The starting design was a nanobody directed at the mitochondrial ribosomal protein uL14m (large ribosomal subunit) from Saccharomycetales.

Target: MIYLKTLLNVVDNSGAQVAECIKVLRHGPRSCAHVGDQITVVVKQAKPISAELTGQALTNRVKRRDICRAIVVRTKAPFRRPDGTVVRFDDNACVLVNKNGDPLGTRVSSVVAKELKQKEFNKIVSLAPKIF

Starting nanobody: EVQLVESGGGLVQAGGSLRLSCAASGSDFSLNPGGWYRQAPGKQRVVVASIFSEDLILYSNSVKGRFTISRDNAKNTVYLQMNSLKPEDTAVYYCWLRDRGYLVYWGQGTQVTVSS

Structure prediction before any mutation:
Amino acid sequence: MIYLKTLLNVVDNSGAQVAECIKVLRHGPRSCAHVGDQITVVVKQAKPISAELTGQALTNRVKRRDICRAIVVRTKAPFRRPDGTVVRFDDNACVLVNKNGDPLGTRVSSVVAKELKQKEFNKIVSLAPKIF
Amino acid sequence: EVQLVESGGGLVQAGGSLRLSCAASGSDFSLNPGGWYRQAPGKQRVVVASIFSEDLILYSNSVKGRFTISRDNAKNTVYLQMNSLKPEDTAVYYCWLRDRGYLVYWGQGTQVTVSS
């Protein structure tokens, strides 16, 4: 589960490396976010913006201290699937999106939970090398 | 709604200068990154200059030292001062702004033609 102040690895090519949850957009009684939920983050660590960046990547490039929306794509906390299996990942991870839900990056560098496909995050799923 | 209006394009001799302007409404350059891209005939739109903050301004290598991006927050306008123009700088120049929601808006484009 993702709470306020939870750190997440950013697994897209937006330029962000580490983000911190500062708001959970879908409040439930527990005030936490799960895989496929949208959160607001602040970028805590990012790659330097360099002149070698060109094209669409530069307009969507993210820097440290930026406030962005993100979709949770992995959680370290376990969750149950309908077939009765319990799944957990080694880390918490997210992908940055604009306010319309479109990815800021053009690639996702690692696995995302298959619940994203079920929640119709097809743009994110199509950018990922694998789903589990 | 965010709108961007470019102006200042035209025909100029090589070695000459032009100043492009991009006025924004519906969002502010003082709070948001902006910049300029250009598209030569038959080519992809490529970055020219970007202003992310007063301390983070980037230029493509092809224009560095010749072009200067600046902004006037009171007029909500971003400028591109283009000096020592070359025929290779001939393109449609597009202004852009990225709002706080990370949506990117583009202007209509302004033609710059540099004759030899």

Residues are numbered sequentially along each chain, without an antibody numbering scheme. All structures and outcomes were computed, and none was confirmed by experiment.

The nanobody sat against the target's short T54–N60 stretch, which includes a helix, and the loops and strands around it. From CDR2, F52, L56 and L58 gathered around target I49. Framework Y37 and V47 covered target T54, G55 and L58, while binder Y37, W96, V104 and W106 surrounded target T59. In CDR3, R98 and G101 hydrogen-bonded to the target backbone, and Y102 and L103 lay near target N98. Each mutant was made from the best design so far, the incumbent, and compared with it.

## Mutant 1: F52L

F52L in CDR2 sent computed binding sharply down. The phenylalanine had rested against target I49 and L58, and with leucine the complex could not be modelled reliably. Leucine is also hydrophobic, so the site probably needed the reach or flat face of the ring.

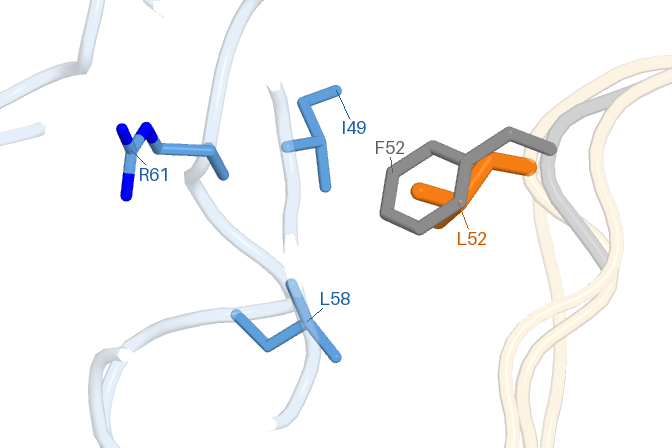
F52L near target I49, L58 and R61, with the old side chain gray, the new one orange and target residues blue. These views use one predicted model apiece and draw its polar contacts as dashes; the text follows the consensus of the predictions, so the two can differ.

## Mutant 2: L56D

L56D, also in CDR2, was expected to hurt badly. The leucine had contacted target I49, and the mutant found no dependable placement. A carboxylate is costly to strip of water and was presumably a poor neighbour for an isoleucine.

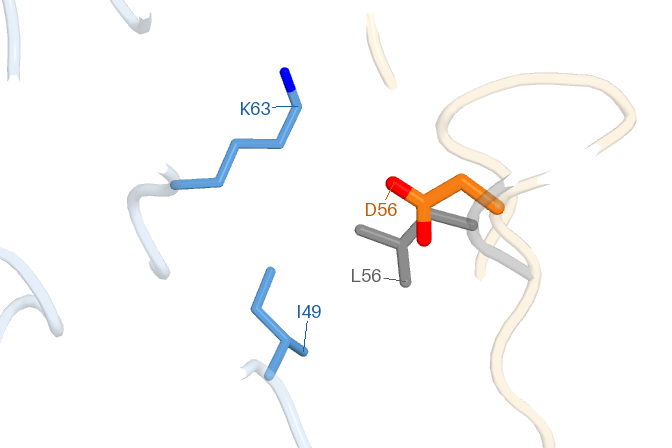
L56D, laid onto the earlier design's pose, with target I49 and K63.

## Mutant 3: F52Y

With F52Y, computed binding fell steeply. Tyrosine still touched target L58 and hydrogen-bonded to its backbone, but lost target I49. The added hydroxyl may have drawn the ring away from a nonpolar contact worth more than the new bond.

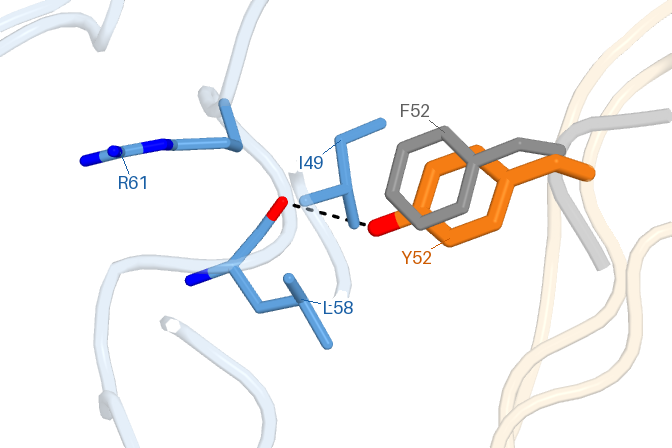
F52Y with target I49, L58 and R61.

## Mutant 4: Y105T

Y105T in CDR3 left computed binding essentially unchanged, and the starting design remained the incumbent. The tyrosine had only grazed target K99, and threonine made no lasting contact. The ring apparently contributed little at this edge of the interface.

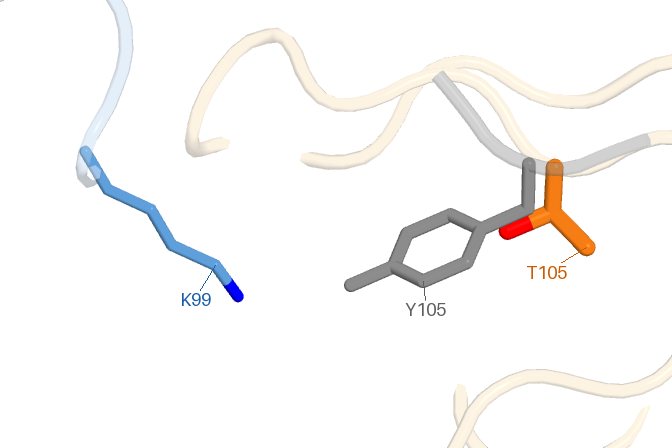
Y105T with target K99.

## Mutant 5: G101P

G101P was expected to hurt severely. This CDR3 glycine had formed a backbone-to-backbone hydrogen bond with target K99, and the mutant yielded no trustworthy complex. Proline lacks an amide hydrogen and restricts the backbone, either of which could have disrupted that pairing.

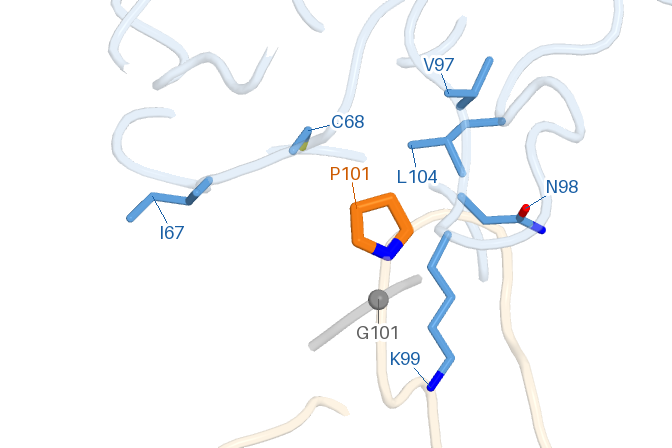
G101P, laid onto the earlier design's pose, with target I67, C68, V97, N98, K99 and L104.

## Mutant 6: Y102F

Y102F raised computed binding and was carried forward in a new incumbent. Phenylalanine kept the tyrosine's contacts with target V62, D66, C68, N98 and L104, giving up only the hydrogen bond to D66. Nearby, binder R98 gained a salt bridge with that aspartate, while binder D99 lost its bridge to target K99. The partly nonpolar site may have suited a ring with no hydroxyl to bury.

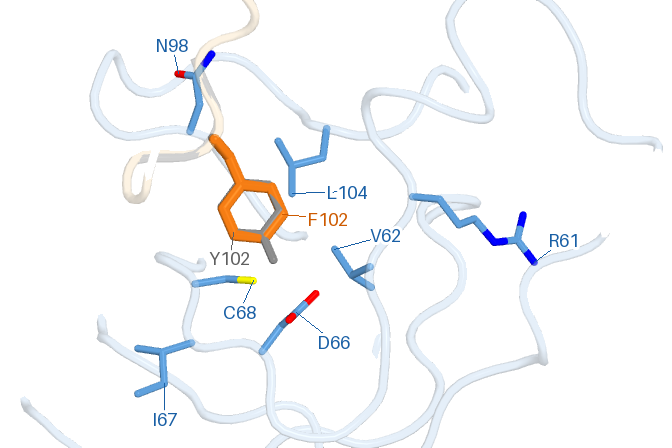
Y102F with target R61, V62, D66, I67, C68, N98 and L104.

## Mutant 7: F52D

Computed binding went down with F52D. Aspartate abandoned target I49 and L58 for a salt bridge with target K63, which binder E54 also engaged. Binder Y37 left target G55 and hydrogen-bonded to the backbone of target L58 instead. The new charge pairs seemingly did not repay the loss of the phenyl ring's fit, which neither leucine nor tyrosine had matched.

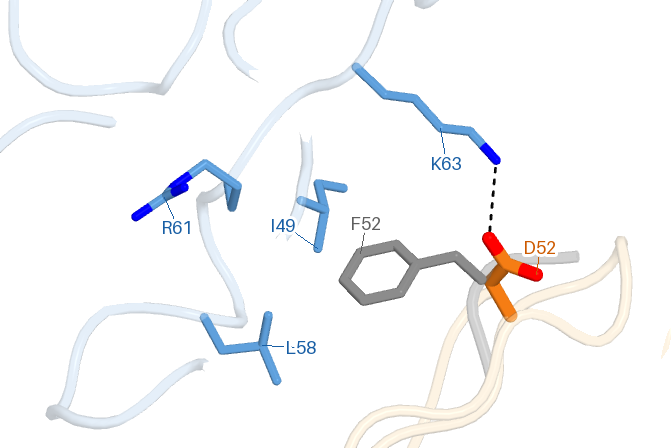
F52D with target I49, L58, R61 and K63.

## Mutant 8: L103S

L103S in CDR3 was expected to hurt. Leucine had lain along target N98, K99 and N100, whereas serine merely brushed N100. Binder L58 also lost a contact that it made with target A51 in the incumbent. Although the loop around K99 is polar, it offers carbon surface too, which serine was probably too short to cover.

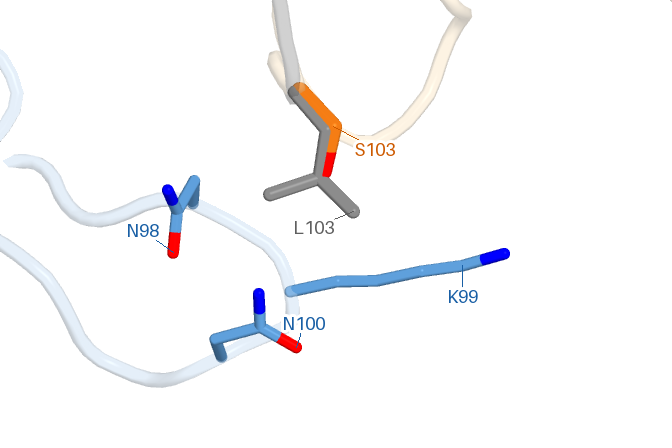
L103S with target N98, K99 and N100.

## Mutant 9: N32H

N32H in CDR1 moved computed binding up, making N32H+Y102F the incumbent. Neither asparagine nor histidine touched the target consistently. Elsewhere, binder F52 gained contact with target R61, and binder Y37 lost contact with target T59. An indirect adjustment of the neighbouring loops was possible, but the contacts did not establish the cause.

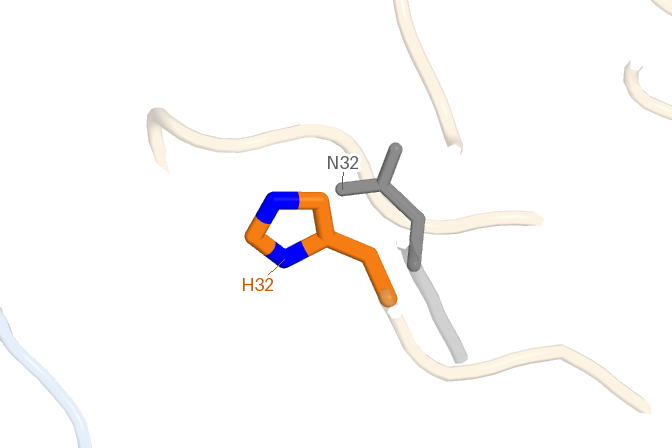
N32H, with no target residue close enough to be drawn.

## Mutant 10: D55G

A large drop in computed binding followed D55G in CDR2. Neither residue had a stable target contact. Binder F52 lost target R61 and binder Y37 regained target T59, changes that hardly explained so large an effect. Glycine may have loosened the loop that presents F52 and L56.

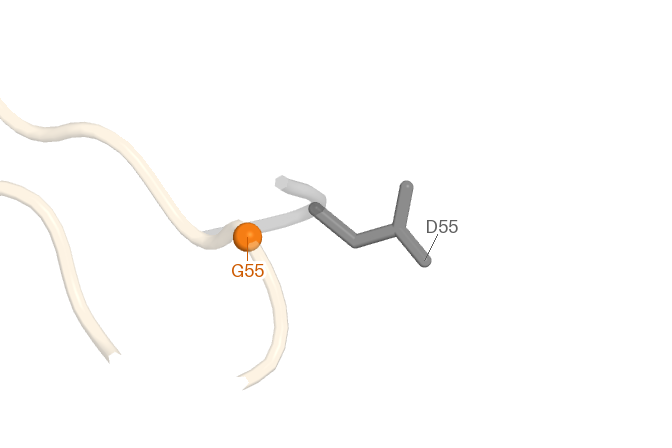
D55G, with the old binder laid onto the new pose and no target residue close enough to be drawn.

## Mutant 11: P33A

P33A in CDR1 was expected to make little difference and was not kept. Neither proline nor alanine engaged the target persistently, but other binder contacts shifted. H32 gained a hydrogen bond to target D66, and L56 reached target K63. Meanwhile Y37 fitted less closely against target G55, F52 lost target R61, and R98 lost its salt bridge to D66. These changes may have offset one another, or each may have mattered little.

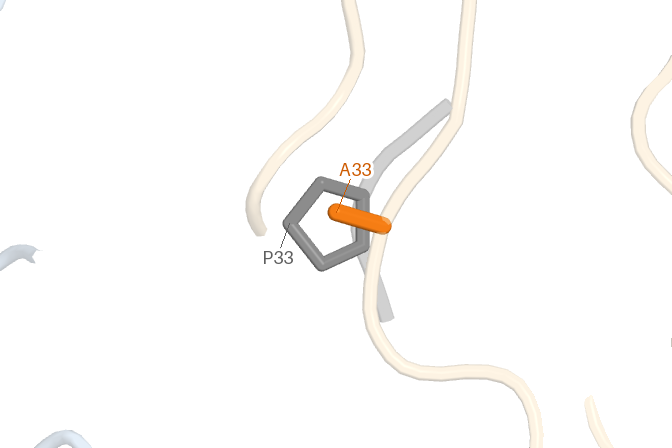
P33A, with no target residue close enough to be drawn.

## Mutant 12: V104Y

V104Y in CDR3 lowered computed binding greatly. Valine had been one of the side chains around target T59, and with tyrosine the nanobody's position became uncertain. The space shared with binder W96 and W106 was probably too tight for another ring.

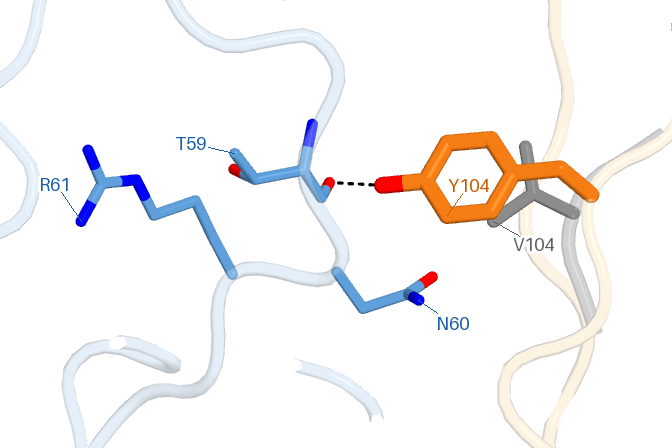
V104Y with target T59, N60 and R61.

## Mutant 13: R98T

R98T was expected to hurt considerably. This CDR3 arginine had hydrogen-bonded to the backbone of target T59 and R61 and formed a salt bridge with target D66. No reliable complex emerged with threonine, which is short and uncharged and presumably could not span these partners.

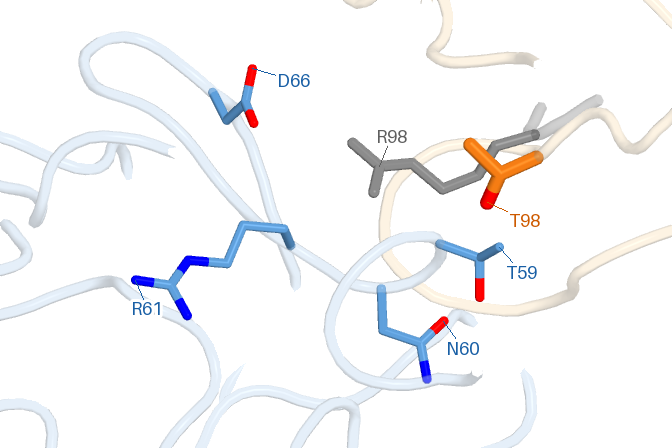
R98T, laid onto the earlier design's pose, with target T59, N60, R61 and D66.

## Mutant 14: F102Y

The reversion F102Y brought computed binding down. Tyrosine touched the same target residues as phenylalanine and restored the hydrogen bond to target D66. Phenylalanine was thus preferred with either asparagine or histidine at binder position 32, suggesting that the bond did not cover the cost of placing a hydroxyl there.

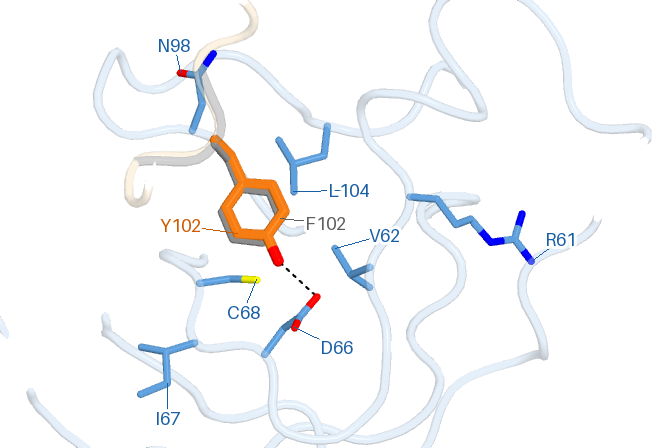
F102Y with target R61, V62, D66, I67, C68, N98 and L104.

## Mutant 15: F102E

Under F102E, computed binding dropped heavily. The nanobody shifted, and glutamate touched target M1 instead of the site lined by V62, D66, C68, N98 and L104. Binder Y37 also lost its close fit against target G55. Removing the ring and bringing a negative charge toward D66 probably both counted against the original placement.

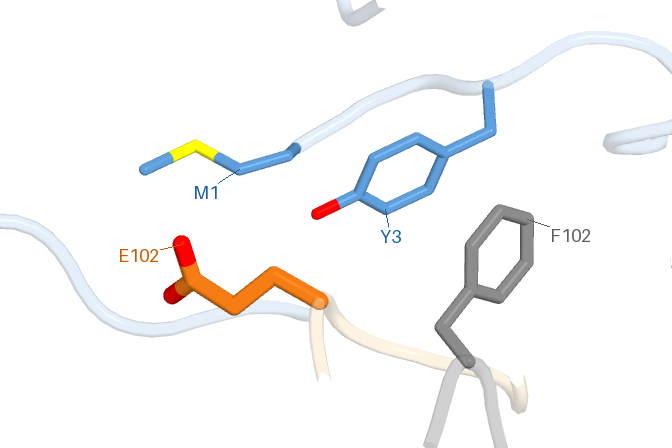
F102E, with the old binder laid onto the new pose, and target M1 and Y3.

## The final design

The best design overall was N32H+Y102F. Its computed binding was far above that of the starting nanobody, and its interface was predicted with confidence.

Final nanobody: EVQLVESGGGLVQAGGSLRLSCAASGSDFSLHPGGWYRQAPGKQRVVVASIFSEDLILYSNSVKGRFTISRDNAKNTVYLQMNSLKPEDTAVYYCWLRDRGFLVYWGQGTQVTVSS

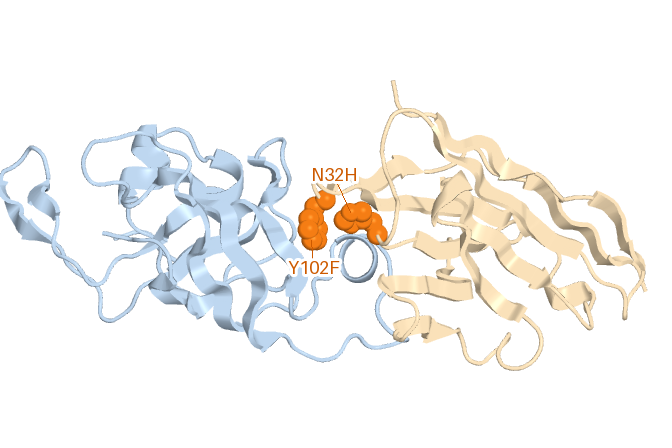
The whole final complex, with the target pale blue, the binder pale orange and the side chains that differ from the start as orange spheres.

The predictions favored a plain phenyl ring at two binder positions: 52, against target I49 and L58, and 102, in the site formed by target V62, D66, C68, N98 and L104. They favored leucine at binder 56 beside target I49 and at binder 103 along target N98–N100, and a compact valine at binder 104 against target T59. Binder Y37, V47, L58, W96 and W106 also contacted the target but were never varied.

The favored polar anchors were binder R98, reaching the backbone of target T59 and R61, and binder G101, paired with the backbone of target K99. Away from direct contact, histidine was preferred to asparagine at binder 32 and aspartate to glycine at 55, while 33 and 105 tolerated the substitutions tried.

The predictions argued against hydroxyls on the two phenyl rings, acidic residues at binder 52, 56 or 102, smaller side chains at 52, 98 or 103, proline at 101 and a bulky ring at 104. On this target, a new hydrogen bond or salt bridge was not expected to make up for a poorer nonpolar fit.